Side-chain preferences of a nanobody against a DUF6894 protein

A phenylalanine, set among aliphatic side chains between an acidic loop and a helix, marks the site examined here on a DUF6894 domain-containing protein from the Rhizobium/Agrobacterium group. The binder is a 125-residue nanobody. All structures and effects on binding are computed, not measured.

Target sequence: MTEFYFNIVTAAGTILDDEGTDLRDLDIAQTQAVKDVRALMSDAILGGRDISGRVVEICDSSGEVLRTVPFMDTFTRES

Starting nanobody sequence: QVQLVESGGGLVQAGGSLRLSCAASGSISSIRNMGWYRQAPGKQRELVAAIGSKGTTLYADSVKGRFTISRGNAKNTVYLQMNSLSVEDTAVYYCAASDRPRLWKMLSRSSPAYWGQGTQVTVSS

Backbone model:
Amino acid sequence: MTEFYFNIVTAAGTILDDEGTDLRDLDIAQTQAVKDVRALMSDAILGGRDISGRVVEICDSSGEVLRTVPFMDTFTRES
Amino acid sequence: QVQLVESGGGLVQAGGSLRLSCAASGSISSIRNMGWYRQAPGKQRELVAAIGSKGTTLYADSVKGRFTISRGNAKNTVYLQMNSLSVEDTAVYYCAASDRPRLWKMLSRSSPAYWGQGTQVTVSS
């Protein structure tokens, strides 16, 4: 188990995850981030907002960025 | 099970201030994040402010610099200090709590597991 922090980088600044979450590994952390990002985008679309330019930074307890998950990479665009 | 009870709403003149309070009771050990939403007539419920268990705060752009959320020490109580109120702040204000990690999940209206009954804030010009 490793503690991961999921911070959202926006144009207006970074929205911090202040408690973190204990998860088995970084791949599981990324899977959770993708699910949460899709939920946020769904809610934003219902309000007429596009937040797909945001990014999740998955960090360790020291603040080191272990992986990034762009919102735009969490869904497949119709070709 | 968690119960949330709001207080402090009322009628205030534009430019004035109000302080809302919300007390949580019941199975409060499950609460991770708390916050305030509001709903004006004919509009969707929107997040106003949220606060995490370690004191990190999140505000809607429309209230930044005017509203301050805070959390009582050992109590599961949150406060919303609302300054420089305008007519556009008129709404029913709801206390909300989430049992899920990550404060920013409060940006989704589906995230809170618990809601208060709401308290009316009316700003007169």

Numbering runs sequentially along each chain and follows no antibody scheme. Initially, the binder's CDR1 and CDR2 loops meet target Asp18 and Glu19, while CDR3 covers target Phe6 and the helix bearing Asp36 and Asp43. Each variant is made from and compared with the incumbent, the best design so far, and its mutations are kept only where stated.

The net result of arginine 102 to histidine is poorer predicted binding. Both side chains lie against target Phe6 and Asp17 and hydrogen bond to Thr21. Histidine adds a bond to Asp17 but loses the salt bridge to target Asp36, probably because it is shorter and largely neutral.

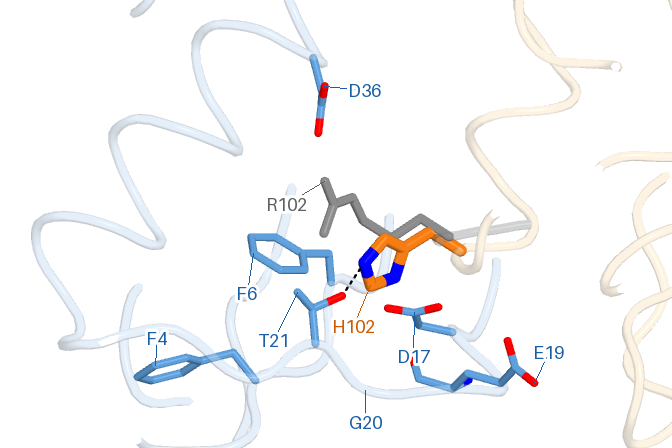
Arginine 102 (gray) to histidine (orange), with target residues including Phe6, Asp17, Thr21 and Asp36 in blue. Throughout, dashed lines are the polar contacts of just the one model drawn; only those that persist from model to model count as bonds in the text.

If serine 53 to lysine is introduced into CDR2, binding is expected to stay about the same. Serine hydrogen bonds to target Glu19, whereas lysine only grazes it. That bond appears dispensable, and the added charge finds no firm partner.

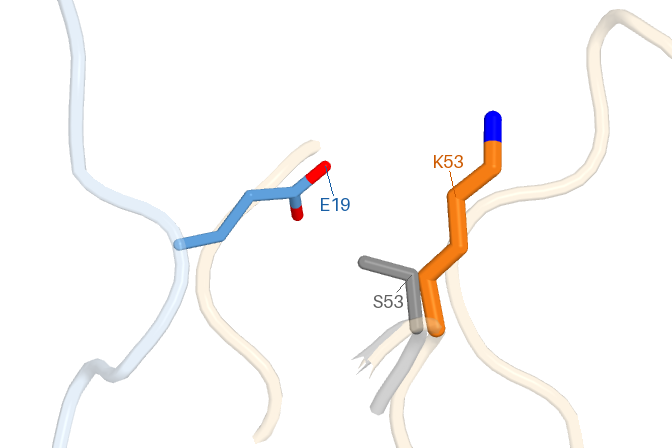
Serine 53 to lysine beside target Glu19.

The variant combining proline 101 to glutamine with lysine 105 to arginine is predicted to bind more strongly and becomes the incumbent. Proline hardly reaches target Thr21, while glutamine hydrogen bonds to it and to the backbone of Gly20. Binder Arg105 preserves the salt bridge to target Asp36. The new bonds are a plausible cause, but neither CDR3 mutation is tested alone.

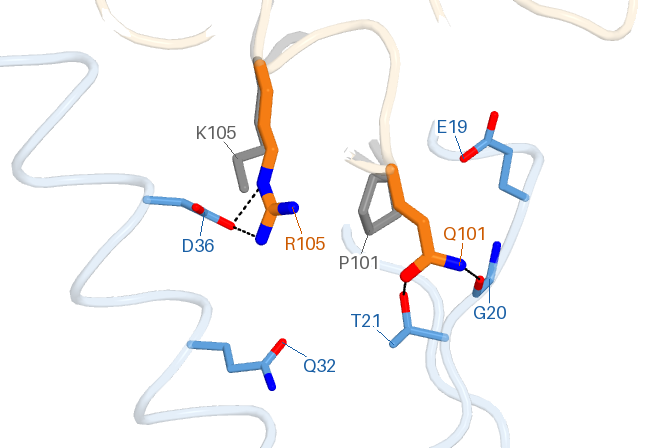
Proline 101 to glutamine and lysine 105 to arginine, with target Gly20, Thr21 and Asp36.

For arginine 100 to lysine, the computed result suggests no real difference in affinity. The arginine's salt bridge to target Asp36 disappears, and lysine makes no lasting contact. The loss may be tolerated because binder Arg102 and Arg105 also pair with that aspartate.

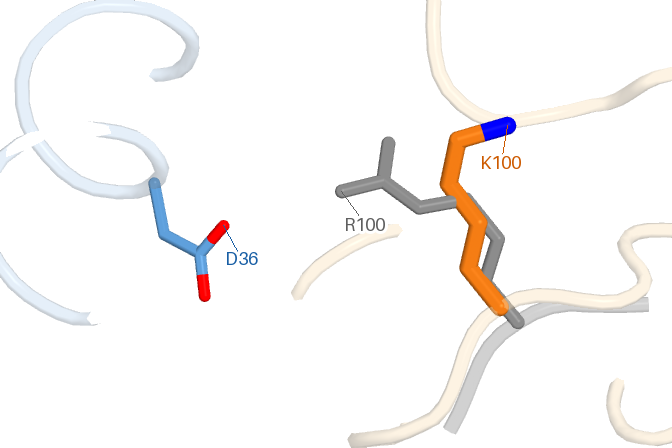
Arginine 100 to lysine near target Asp36.

On balance, arginine 102 to isoleucine with leucine 107 to glutamate gives poorer modelled binding. Isoleucine still rests on target Phe6 and Asp17, but cannot reproduce the salt bridges to Asp17 and Asp36 or the hydrogen bonds to Thr21 and Gln32. Binder Glu107 replaces glancing contacts with a salt bridge to target Arg54, which is apparently insufficient compensation.

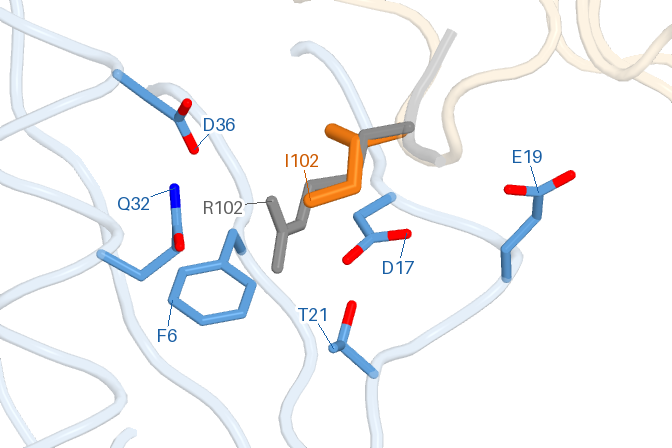
Arginine 102 to isoleucine, with target Phe6, Asp17, Thr21, Gln32 and Asp36.

If serine 108 to tyrosine and arginine 109 to aspartate are introduced together, binding is expected to weaken sharply. Packing at binder position 108 shifts from target Asp43 to Leu40, and position 109 loses its salt bridge and hydrogen bonds to Asp43. Charge repulsion and the bulk of the ring could both contribute.

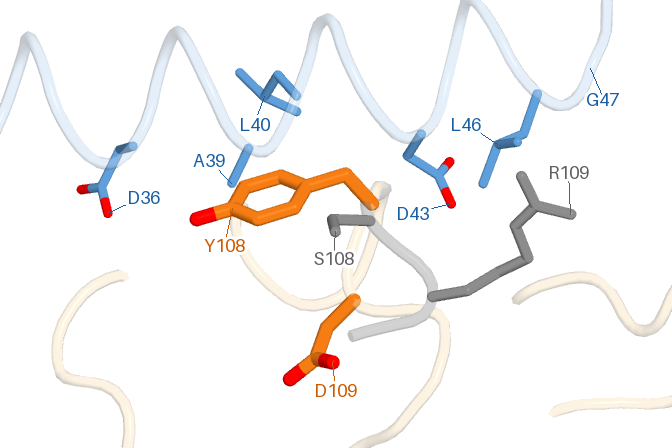
Serine 108 to tyrosine and arginine 109 to aspartate, with target Leu40 and Asp43.

The arginine 102 to glutamine variant is predicted to bind far less strongly. Glutamine hydrogen bonds to target Asp17 and Thr21, but gives up both salt bridges and the contact with Phe6. Neutral polarity seems a poor substitute for a positive charge between two carboxylates.

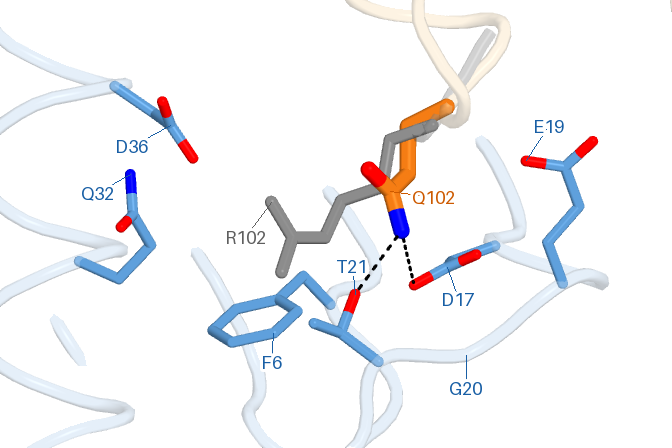
Arginine 102 to glutamine among target Phe6, Asp17, Thr21 and Asp36.

For lysine 54 to glutamate, the prediction points to a large loss in affinity. This CDR2 lysine hydrogen bonds to the backbone of target Asp18, whereas glutamate holds no stable contact. The target's run of Asp17, Asp18 and Glu19 probably repels another acid.

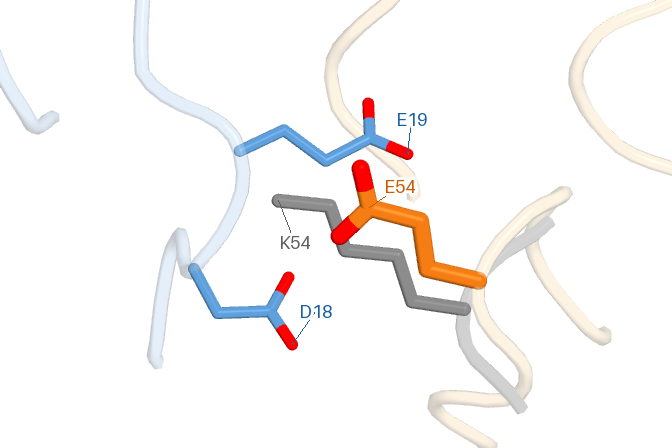
Lysine 54 to glutamate beside target Asp18 and Glu19.

The overall effect of arginine 102 to glycine with serine 108 to alanine is poorer predicted binding. Glycine forfeits the arginine's packing, salt bridges and hydrogen bonds, while alanine meets target Ala39 and Leu40 where serine met Asp43. The missing arginine is the likelier cause, although this pair alone cannot establish that.

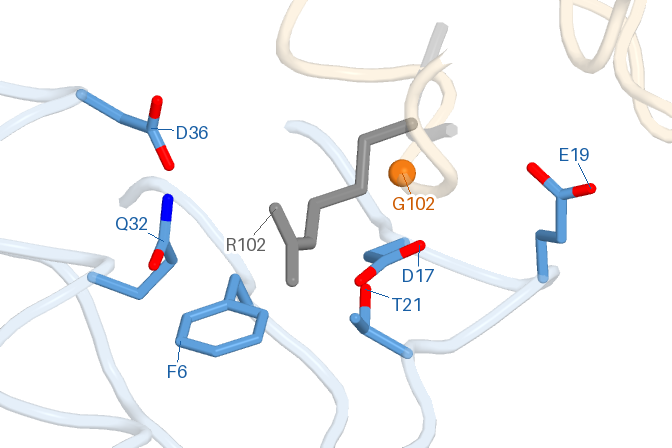
Arginine 102 to glycine, with target Phe6, Asp17, Thr21 and Asp36.

If arginine 102 to phenylalanine is introduced, binding is expected to weaken greatly. The variant cannot be placed reliably on the target, so there are no new contacts to interpret. A rigid, uncharged ring is presumably ill suited to the arginine's polar partners.

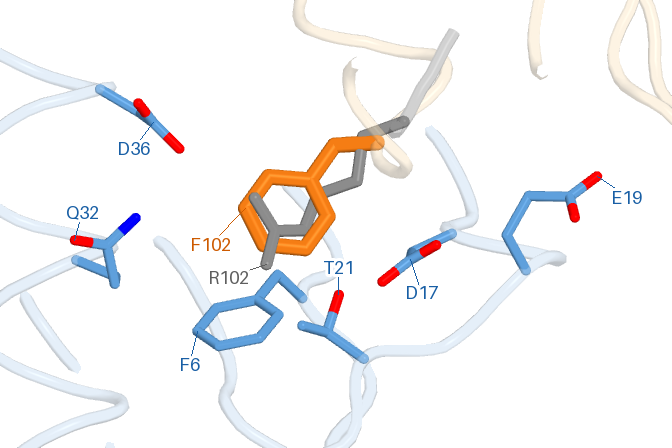
Arginine 102 to phenylalanine, with target Phe6, Asp17, Gln32 and Asp36.

The variant carrying only serine 108 to alanine is predicted to bind more strongly and becomes the incumbent. Alanine keeps the contact with target Asp43 and adds Leu40, which likely suits a methyl group better than a hydroxyl. Elsewhere, binder Lys54 and Thr56 shift from target Asp18 to Glu19, and binder Arg32 loses its salt bridge to that glutamate. The result also implicates the glycine in the earlier paired loss.

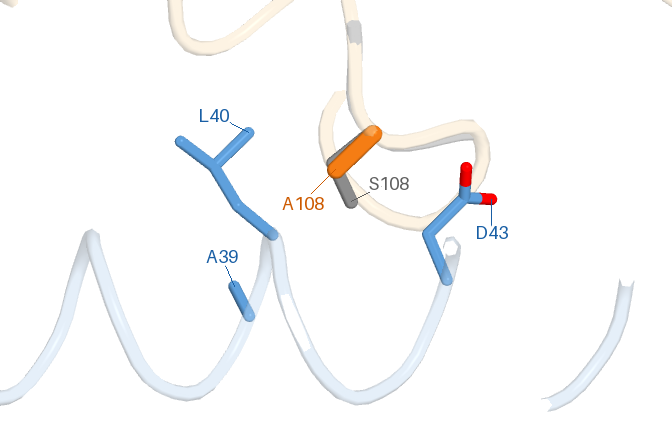
Serine 108 to alanine against target Ala39, Leu40 and Asp43.

For arginine 105 to valine, the computed result indicates a gain in affinity, and the mutation is kept. Valine stays against target Asp36 without the salt bridge, so the local contacts do not explain the gain. It may arise in CDR2, where the backbones of binder Ser53 and Gly55 now hydrogen bond to target Glu19, and binder Lys54 pairs with target Glu3.

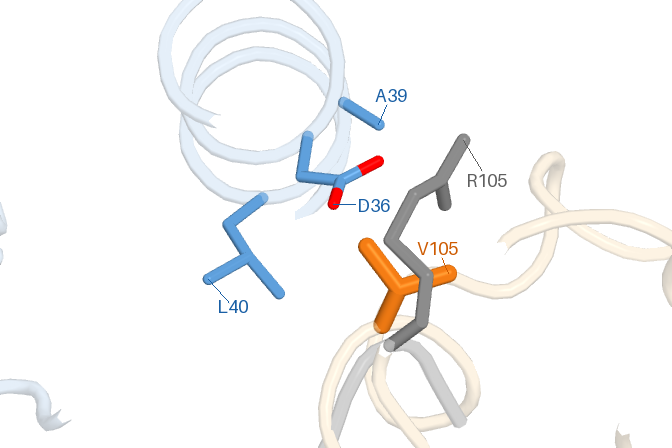
Arginine 105 to valine, with target Asp36, Ala39 and Leu40.

The net result of glycine 52 to valine is poorer modelled binding. Valine presses on target Glu19, which glycine only skims, but binder Ser53 and Lys54 lose their backbone bonds to that residue, and the salt bridge to target Glu3 breaks. The added bulk probably disturbs the fit of CDR2.

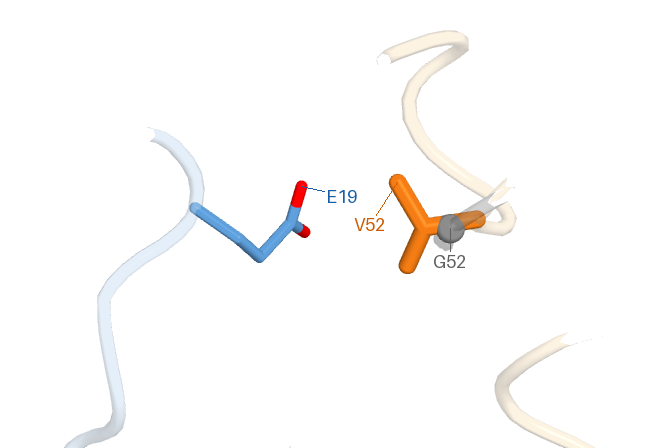
Glycine 52 to valine beside target Glu19.

If alanine 108 to arginine is introduced, binding is expected to weaken markedly. Arginine touches the same target residues, Ala39, Leu40 and Asp43, without forming a salt bridge. CDR2 meanwhile returns toward target Asp18, losing bonds to Glu19 and Glu3. A large side chain against the helix may alter how the whole nanobody sits.

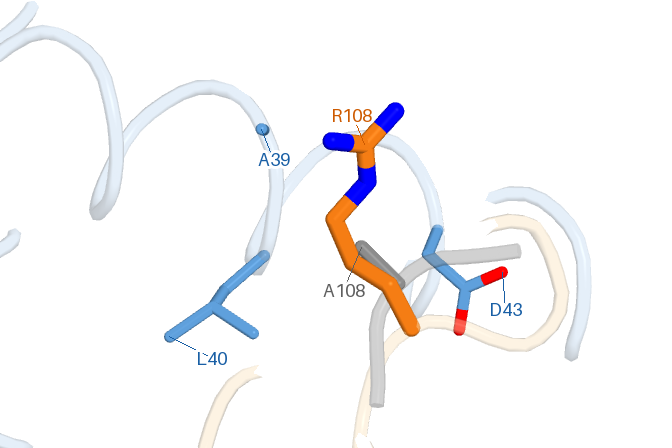
Alanine 108 to arginine against target Ala39, Leu40 and Asp43.

The glycine 52 to threonine variant is predicted to bind less strongly. Threonine gains packing and a hydrogen bond with target Glu19, yet sacrifices the same CDR2 contacts as valine. Since a polar and a nonpolar side chain behave alike, their shared branched shape is the likely problem.

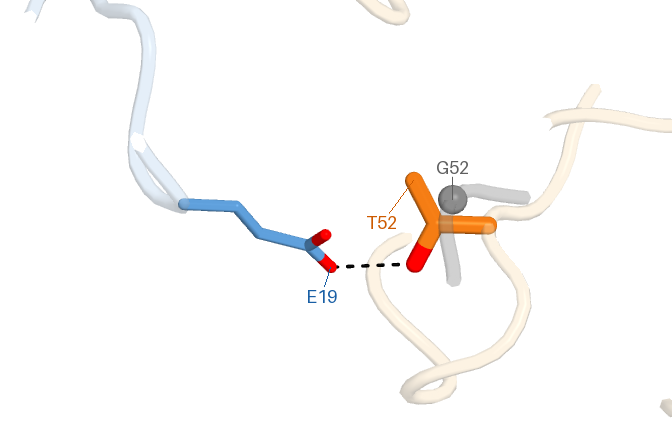
Glycine 52 to threonine beside target Glu19.

For arginine 102 to leucine, the prediction is a large loss in affinity. Leucine contacts target Phe6 and Asp36, but lacks the salt bridge and the hydrogen bonds to Thr21 and Gln32. Binder Trp104 also loses its bond to the backbone of target Phe6, suggesting that the disturbance spreads along CDR3.

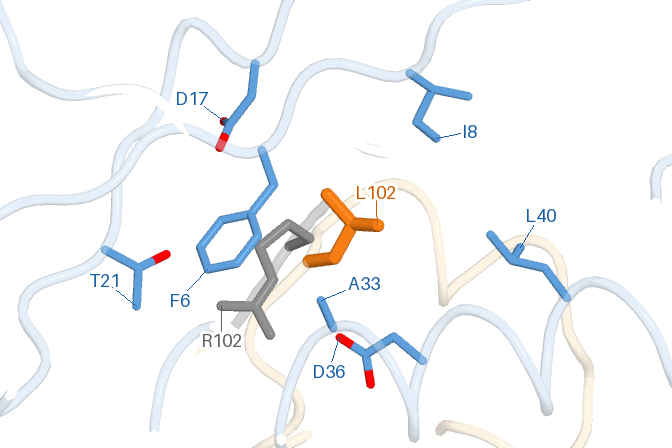
Arginine 102 to leucine, with target Phe6, Asp17, Thr21 and Asp36.

Taken together, glutamine 101 to proline and arginine 102 to glycine give much poorer predicted binding. Proline lies against target Thr21 as glutamine does, while glycine retains only a faint contact with Asp17. Binder Gly55 and Thr56 also lose hydrogen bonds to target Glu19. The outcome matches the other losses at position 102, though proline may contribute.

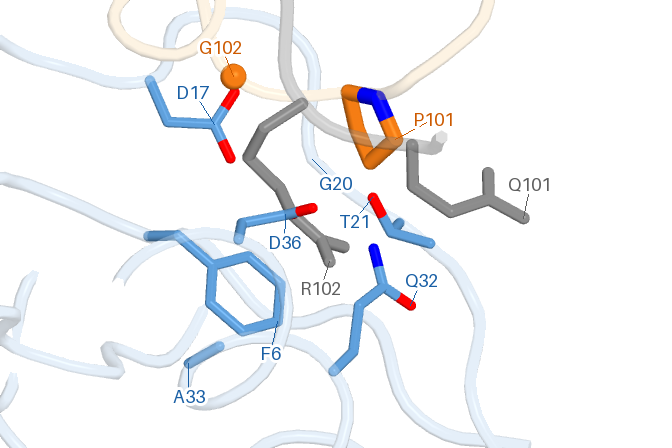
Glutamine 101 to proline and arginine 102 to glycine, with target Phe6, Asp17, Thr21 and Asp36.

The best design overall is the incumbent established by arginine 105 to valine. Relative to the start it carries proline 101 to glutamine, lysine 105 to valine and serine 108 to alanine. Its predicted binding is far better, and its interface is modelled with confidence.

Final nanobody sequence: QVQLVESGGGLVQAGGSLRLSCAASGSISSIRNMGWYRQAPGKQRELVAAIGSKGTTLYADSVKGRFTISRGNAKNTVYLQMNSLSVEDTAVYYCAASDRQRLWVMLARSSPAYWGQGTQVTVSS

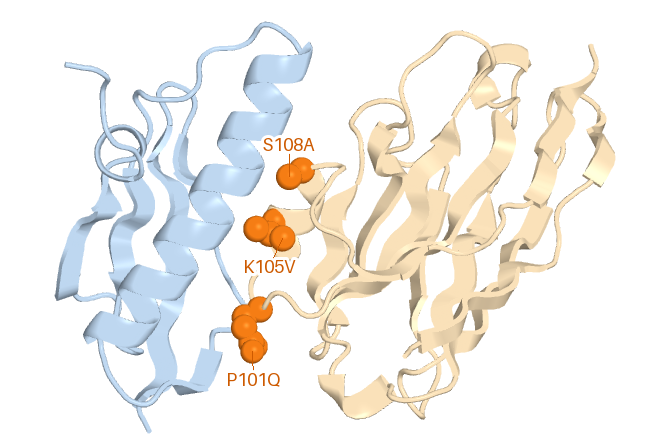
The final complex, with the target pale blue, the binder pale orange and side chains that differ from the start as orange spheres.

The predictions favor a binder with arginine at position 102, where one side chain can lie across target Phe6, hydrogen bond to Thr21 and Gln32, and pair with Asp36. Every variant replacing it fares worse. Binder Trp104, never varied, fills the adjacent hydrophobic patch of target Phe6, Ile8, Ile15 and Leu40. Along the helix, the preferred binder residues are a compact, nonpolar Val105 and Ala108, followed by Arg109 opposite target Asp43. Support for Arg109, and for binder Gln101 beside target Thr21, comes only from paired mutations.

In CDR2, the predictions favor glycine at 52 and a positively charged lysine at 54, with the backbone of binder residues 53 to 56 holding target Glu19. They disfavor branched side chains at 52, bulk at 108, and acids at 54 and probably 109. Although the site is acidic, positive charge is not rewarded everywhere: lysine at 53 makes no real difference, and arginine ranks below smaller nonpolar residues at 105 and 108.